Sequence changes and predicted binding to the copper-sensing repressor CsoR

The target is the copper-sensing transcriptional repressor CsoR.

Target sequence: MTGRATAPQAETTPHPGESCHSHGPDHLCMPEEARRKAARRLAIARGHLESVRKSLEDPDVYCVDVLKQLKAVQGALQGAAGVVLRGHLESHVATAHERGDEQRIVDELMEVFKYT

Starting design, an 87-residue minibinder: SMQDIIFEVISPSFKDVDHLLRFLEPFVNGLVEYVEESGKSPRQKRIHRAIARTILRQLEKARKMAKTGSQLAKVRRLANLARDAVA

Computed backbone of the complex, before any changes:
Amino acid sequence: MTGRATAPQAETTPHPGESCHSHGPDHLCMPEEARRKAARRLAIARGHLESVRKSLEDPDVYCVDVLKQLKAVQGALQGAAGVVLRGHLESHVATAHERGDEQRIVDELMEVFKYT
Amino acid sequence: SMQDIIFEVISPSFKDVDHLLRFLEPFVNGLVEYVEESGKSPRQKRIHRAIARTILRQLEKARKMAKTGSQLAKVRRLANLARDAVA
């Protein structure tokens, strides 16, 4: 399967490939397509954020332009979070009754609400 | 919004109202427990109401799917619990 653990400067975190397949019974895995889409959105947001950071090297930068760009980066991050949430739920809610773990999915939703 | 994503995913995931209600019952219980364990800050109350709104939207779908008086009674009971928790 996809996903792999590697530490240095990989485009993914120190657990790129194995974390999803190797999660114990306490965690449900995210579909590969959603994971890739979210990672791509995050990579784009990272580049945008770096561009904004570089614009602050100009002593004449206009602060309202910076604020507008930061708001755009925040929107991109919210979009990536939406991809993650949708992918997780689409993979697991419909089959919760087959696994008998409706309570686990509910507990995860309760945690999600706390971060909104 | 995250609430809209949750509704959009849960809503089509269940074609059988009994399975939807089996999922929603622990959701209502989780809301009730969370309200009981929470403080009363405006932010916590906003979260409680967001959870309740999401549950109540799903219960309205369950009401439309229901075919028996027993199913309708369960919808009504769960809806009352969710509303009372955040009243």

No binding measurements stand behind what follows: the structures and the outcomes alike are computed.

1. The first design carries P26L and R53K on the starting sequence. Binder residue Pro26 sits in helix 2 and rests against the target's Val106, while Arg53, in helix 3, has no steady contact with the target. The pair ranks higher than the starting design and becomes the running best. Leu26 now meets Glu102 of the target instead of Val106, and Lys53 remains without a target contact. Elsewhere, Ile6 loses Leu89 and Phe27 loses Val106, so the contacts do not account for the gain. One possible reason is that leucine suits a helix better than proline does, but the two mutations are not separated.

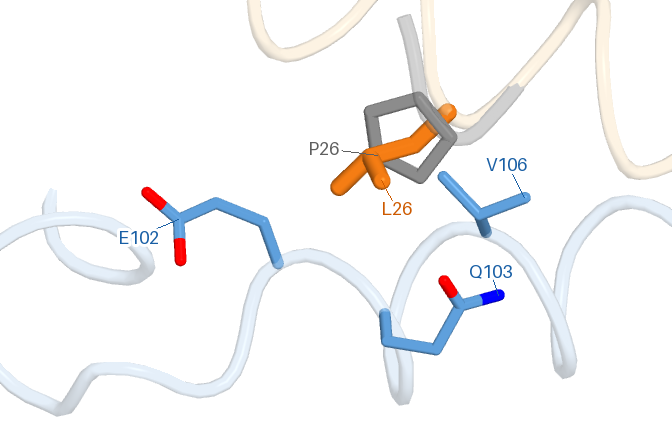
Close-up of P26L, with the old side chain in gray, the new one in orange and the target's Glu102, Gln103 and Val106 in blue. The close-ups each come from a single predicted structure, whose polar contacts are dashed; only those that persist from model to model count as bonds in the text.

2. The next design combines M2L, in helix 1, with L26I, in helix 2. In the running best, Met2 lies against Ala81, Leu85 and Thr116 of the target, and Leu26 against Glu102. Together the mutations leave the predicted ranking about where it was, and the running best is kept. Leu2 retains Leu85 and Thr116 but gives up Ala81. Ile26 keeps Glu102 and adds Gln103 and Val106, and the neighboring Phe27 recovers Val106. Both mutations exchange one nonpolar side chain for another, which probably explains why so little changes.

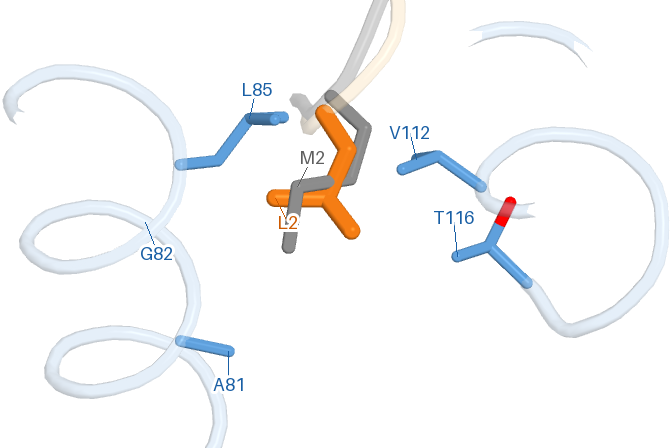
Close-up of M2L, with the target's Ala81, Gly82, Leu85, Val112 and Thr116 drawn.

3. P12K is a single mutation near the end of helix 1. Pro12 makes no steady contact with the target. The substitution is computed to be favorable, and the design carrying it replaces the running best. Lys12 lies along the target's Glu90 and forms a salt bridge with it, although it also comes near the positively charged Arg86. The likely reason for the gain is the pairing of opposite charges with Glu90, which appears to outweigh the proximity of Arg86.

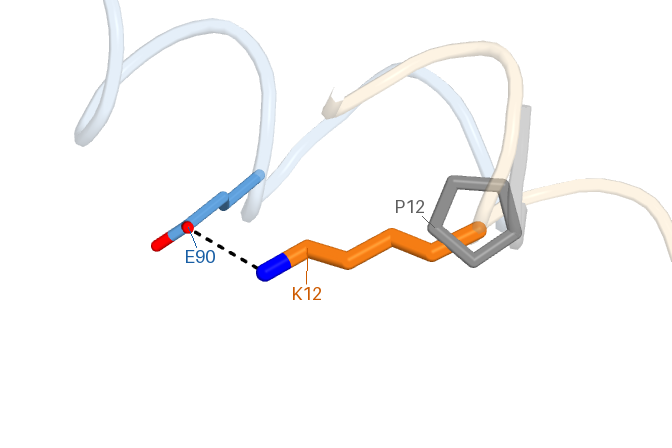
Close-up of P12K, with the target's Glu90 drawn.

4. Q58R changes a residue of helix 3 that has no steady contact with the target. This design ranks lower than the running best, which therefore stands. Arg58 does not reach the target either. The only recorded difference at the interface is at a distance, where Lys12 no longer lies snugly along Glu90. That is a thin basis for an explanation, and the contacts leave the result largely unexplained.

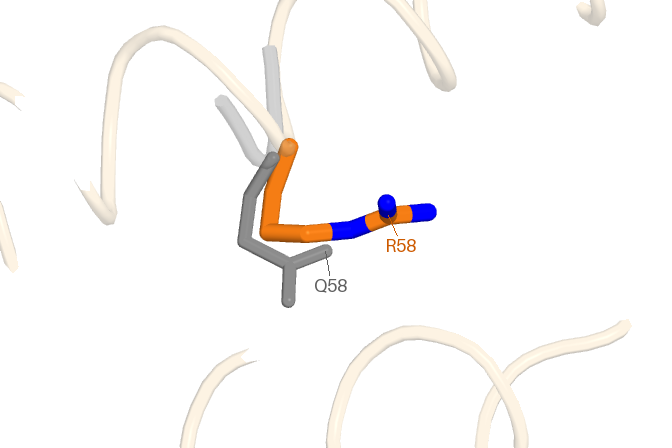
Close-up of Q58R, with no target residue close enough to be drawn.

5. Two mutations in helix 1 come together here, I5Y and V9I. Ile5 is in contact with Gly82, Leu85 and Arg86 of the target, and Val9 with Leu89, Glu90 and Val93. The design ranks far lower, and the running best is unchanged. Tyr5 keeps Arg86 and gains a hydrogen bond to Glu90, but loses Gly82 and Leu85. Ile9 keeps Leu89 and Val93 and loses Glu90. The salt bridge between the binder's Glu8 and Arg86 also disappears, while Met2 gains Val112. A plausible reason is that the larger, more polar tyrosine fits poorly where isoleucine sat, though the share of V9I in the loss cannot be told.

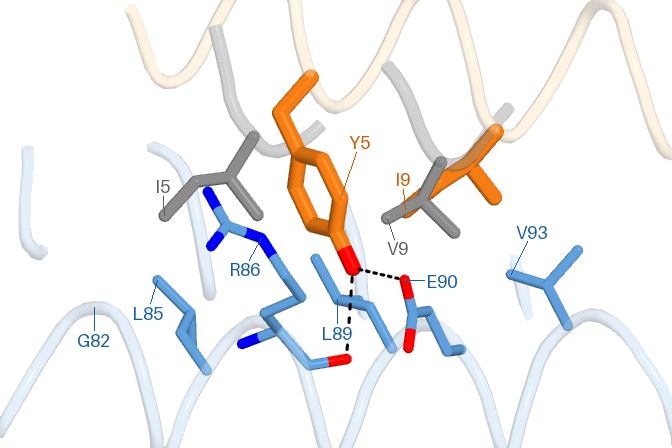
Close-up of V9I and I5Y, with the target's Gly82, Leu85, Arg86, Leu89, Glu90 and Val93 drawn.

6. Q3R and I10L also fall in helix 1. Gln3 rests on the target's Phe113, and Ile10 only grazes Val93 and Leu109. The double mutation is computed to be favorable, and its design is carried forward as the running best. Arg3 stays on Phe113 and adds a side-chain hydrogen bond to the backbone of Thr116, while Leu10 makes fuller contact with Val93 and Leu109. Ile6 gains Val112 and Arg22 gains a salt bridge with Glu102, whereas Val9 loses Val93. The added polar contact and the fuller nonpolar one may both help, but this design alone cannot divide the credit.

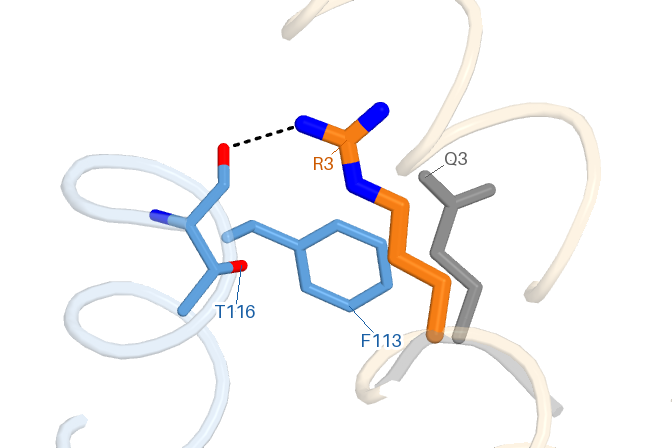
Close-up of Q3R, with the target's Phe113 and Thr116 drawn.

7. L10E returns to position 10, where Leu10 now lies against Val93 and Leu109 of the target. With glutamate in its place, the design ranks far lower, and the running best is retained. Glu10 has only slight contact with the same two residues. Ile6 shifts as well, gaining Leu89 and losing Val112. The probable cause is the negative charge, which is poorly suited to a nonpolar setting formed by a valine and a leucine.

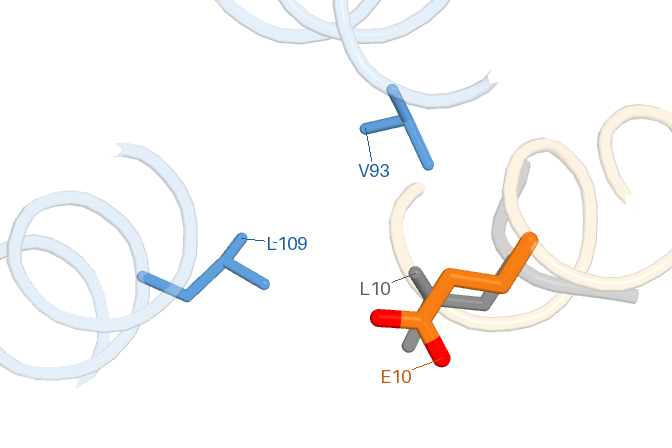
Close-up of L10E, with the target's Val93 and Leu109 drawn.

8. R3M tests position 3 by itself. Arg3 rests on Phe113 and hydrogen-bonds through its side chain to the backbone of Thr116. The mutation is computed to be unfavorable, so arginine stays in the running best. Met3 still covers Phe113, but the hydrogen bond is gone. Ile6 also loses Val112, and Leu10 loses Leu109. The simplest inference is that methionine preserves the nonpolar part of the contact but cannot replace the polar part.

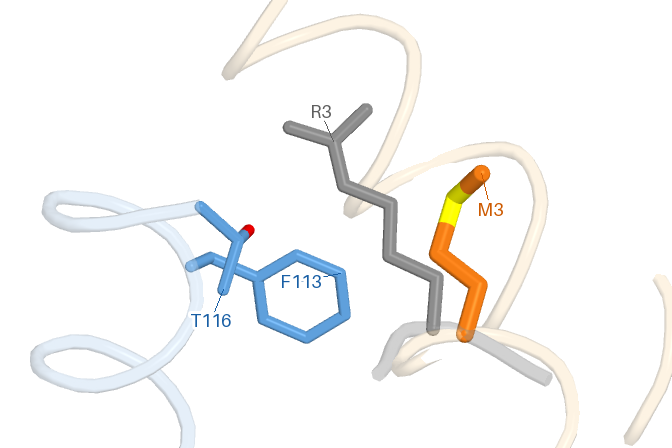
Close-up of R3M, with the target's Phe113 and Thr116 drawn.

9. R22F replaces a charged residue of helix 2. Arg22 lies against the target's Glu102 and forms a salt bridge with it. The predicted ranking hardly moves, and the running best is left as it was. Phe22 remains in contact with Glu102, although the salt bridge is lost. Because the ranking holds without it, this charge pair seems to contribute little, or the phenylalanine's contact makes up for it.

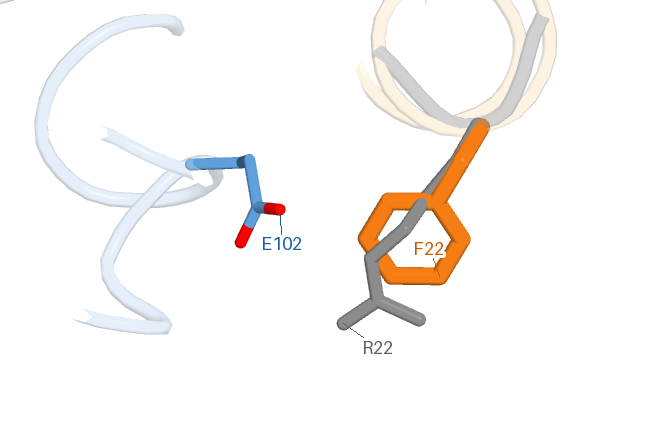
Close-up of R22F, with the target's Glu102 drawn.

10. K12L puts a nonpolar side chain at position 12, where Lys12 lies along Glu90, bridges to it and sits near Arg86. The design ranks lower than the running best, which keeps its lysine. Leu12 has no steady contact with the target. This fits the earlier inference that position 12 benefits from a positive charge facing Glu90, since leucine offers none.

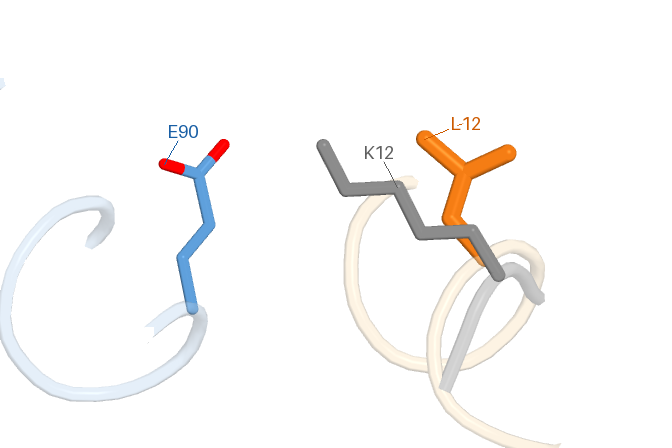
Close-up of K12L, with the target's Glu90 drawn.

11. I6D and L26E place acidic residues in helices 1 and 2. Ile6 is surrounded by Leu109, Val112 and Phe113 of the target, while Leu26 touches Glu102. The pair is computed to be strongly unfavorable, and the running best is kept. The binder cannot be placed reliably on the target, so no new contacts can be read for either residue. A charged aspartate among nonpolar target residues is a likely contributor, but L26E is present too, and the two effects remain entangled.

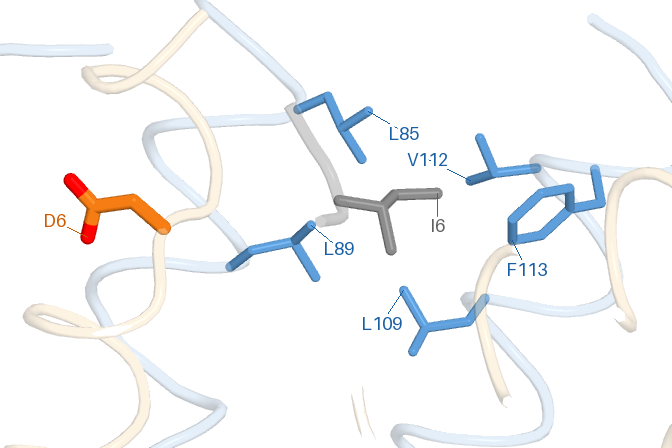
Close-up of I6D, with the variant laid onto the earlier design's pose and the target's Leu85, Leu89, Leu109, Val112 and Phe113 drawn.

12. I51V is a small change in helix 3, where Ile51 contacts Met110 and Phe113 of the target. It ranks level with the running best, which is not replaced. Val51 keeps both contacts. Valine is only slightly smaller than isoleucine and equally nonpolar, which is probably why the substitution is tolerated.

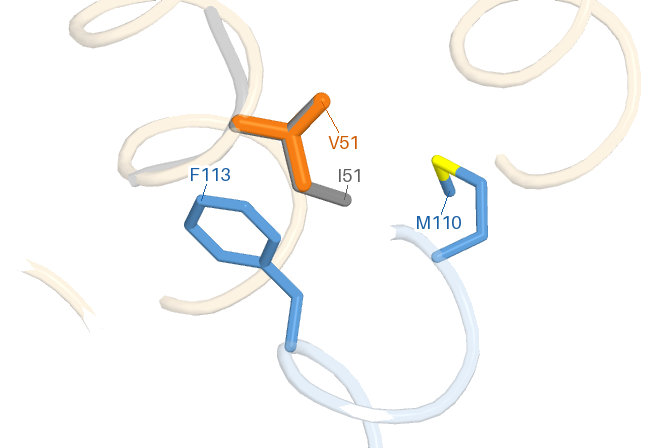
Close-up of I51V, with the target's Met110 and Phe113 drawn.

13. L26I appears again, this time with R43A in helix 3. Leu26 touches Glu102, and the side chain of Arg43 hydrogen-bonds to the backbone of Lys114 in the target. No clear change in ranking is predicted, and the running best stays in place. Ile26 again reaches Gln103 and Val106 as well as Glu102, while Ala43 has no steady target contact. Either the Arg43 hydrogen bond counts for little, or the added contacts of Ile26 offset its loss.

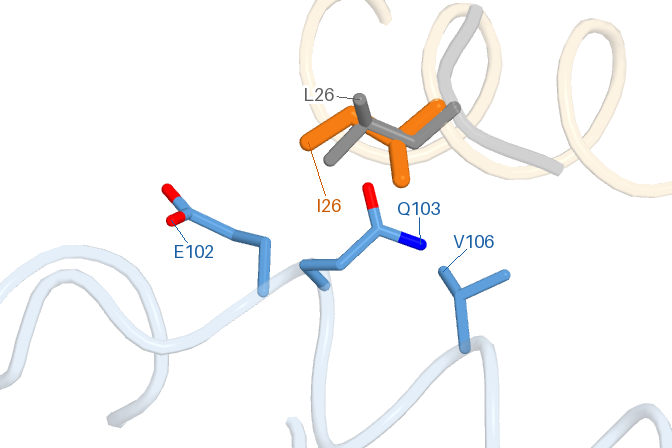
Close-up of L26I, with the target's Glu102, Gln103 and Val106 drawn.

14. I5Y also returns, now joined by L26F. Ile5 lies against Gly82, Leu85 and Arg86, and Leu26 against Glu102. This design ranks far below the running best, which is unchanged. The placement of the binder is too uncertain for the contacts of Tyr5 or Phe26 to be described. Both mutations introduce a bulky aromatic ring, and crowding is a possible reason. I5Y is common to this design and an earlier one that also falls far, which casts suspicion on it without proving its part.

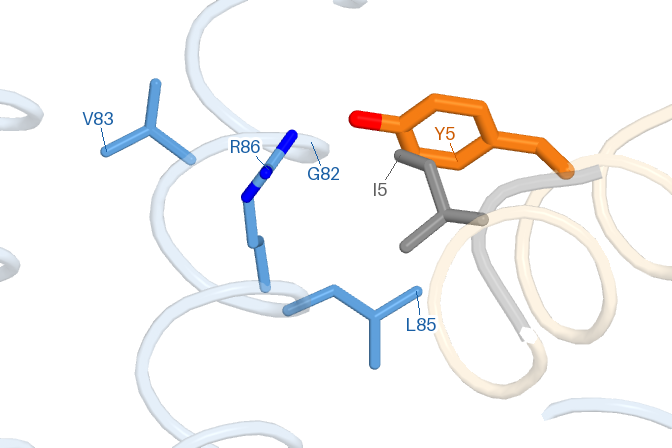
Close-up of I5Y, with the target's Gly82, Val83, Leu85 and Arg86 drawn.

15. K12A, in helix 1, is paired with A50L, in helix 3. Lys12 bridges to Glu90, and Ala50 rests on Phe113. The combination is computed to be unfavorable, and the running best holds. Ala12 has no steady target contact, and Leu50, though larger, touches Phe113 less than alanine did. Further off, Arg3 loses its hydrogen bond to Thr116, Leu10 loses Leu109 and Arg22 loses its salt bridge, while Ile6 gains Leu85. Loss of the charge pair with Glu90 is a likely part of the cause, in line with K12L, but A50L may add to it.

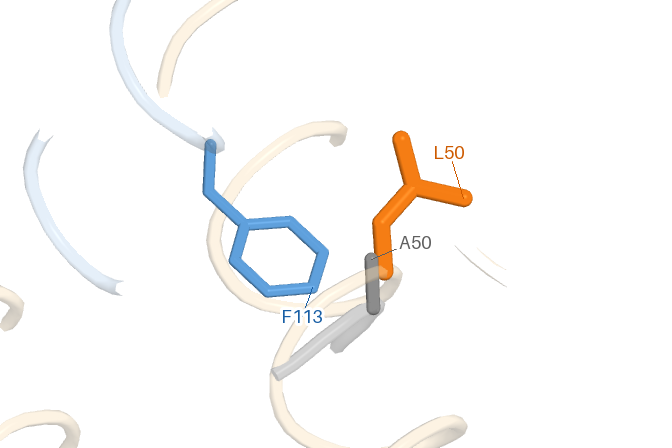
Close-up of A50L, with the target's Phe113 drawn.

16. Y34F, in helix 2, and I47T, in helix 3, are tried together. Tyr34 lies against Met110 and Lys114 of the target, and Ile47 against Phe113 and Lys114. Their combined effect on the ranking is close to nil, and the running best remains. Phe34 keeps both of its contacts, Thr47 keeps Phe113 but not Lys114, and Arg43 loses its hydrogen bond to the backbone of Lys114. Phe34 retains the aromatic ring, so the hydroxyl group of tyrosine is probably not essential here.

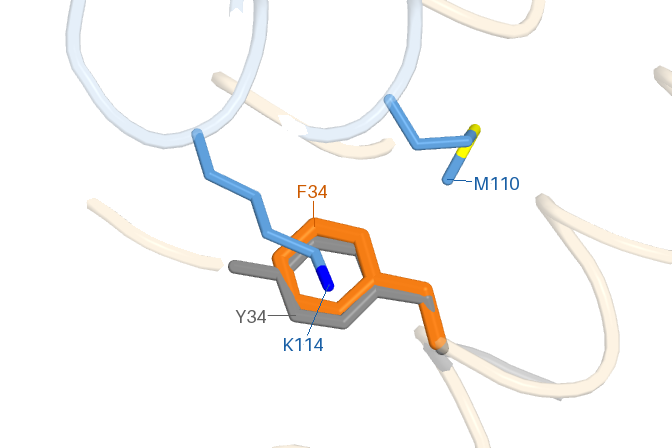
Close-up of Y34F, with the target's Met110 and Lys114 drawn.

17. H19N, in helix 2, accompanies I51Y, in helix 3. His19 rests on the target's His97, and Ile51 on Met110 and Phe113. The design ranks far lower, and the running best is not displaced. Asn19 has little contact left with His97, though Arg22 moves in to touch and hydrogen-bond to that residue. Tyr51 still meets Met110 and Phe113, while Leu10 loses Leu109. The size of tyrosine may be the problem, as the smaller valine is tolerated at position 51, but H19N could share the blame.

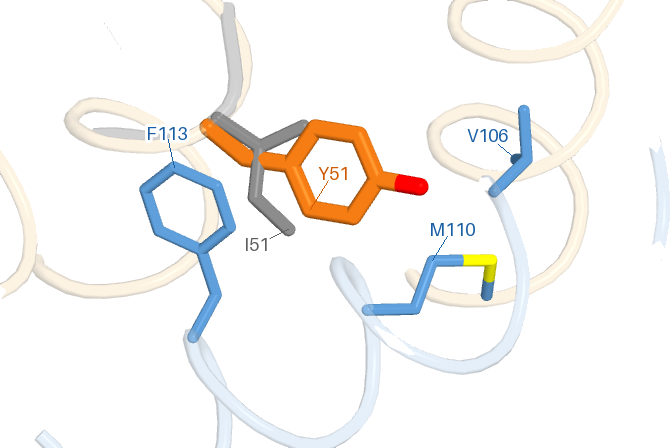
Close-up of I51Y, with the target's Val106, Met110 and Phe113 drawn.

The overall best is therefore the design that introduced Q3R and I10L, which also carries P26L, R53K and P12K. It ranks far higher than the starting design, and its interface is predicted with confidence.

Final design: SMRDIIFEVLSKSFKDVDHLLRFLELFVNGLVEYVEESGKSPRQKRIHRAIAKTILRQLEKARKMAKTGSQLAKVRRLANLARDAVA

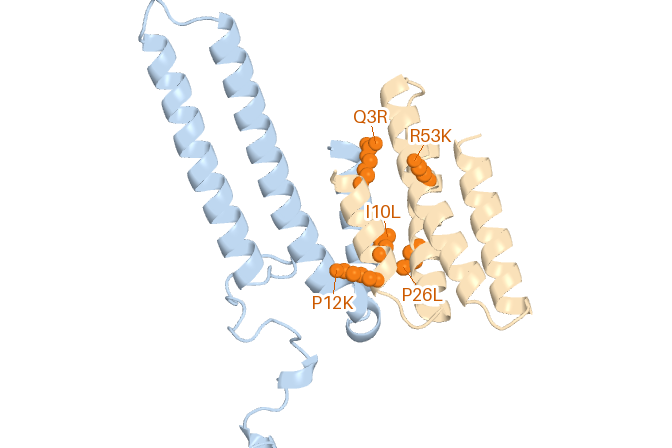
The whole final complex, with the target in pale blue, the binder in pale orange and the side chains that differ from the start as orange spheres.

For this target, the predictions favor a binder whose first helix presents a nonpolar face with charged or polar groups at chosen points. Position 10 needs a nonpolar side chain such as leucine against Val93 and Leu109, and an acid there is heavily penalized. Position 6 faces Leu109, Val112 and Phe113 and probably has the same need. Isoleucine is the safer choice at position 5, since both designs with tyrosine there fall far, each with a second mutation. Position 2 appears to accept either methionine or leucine.

Two positions in that helix favor a positive charge. Lysine at position 12 pairs with Glu90, and proline and leucine both rank lower there, as does alanine when combined with A50L. Arginine at position 3 covers Phe113 and reaches the backbone of Thr116, which methionine cannot match.

Helices 2 and 3 complete the contact with Val106, Met110 and Phe113, largely through nonpolar and aromatic side chains. Leucine and isoleucine look interchangeable at position 26, as do isoleucine and valine at position 51, where tyrosine is a risk. The polar contacts of Arg22 and Arg43 seem dispensable. Finally, Q58R is a caution that a residue away from the target can still lower the predicted ranking.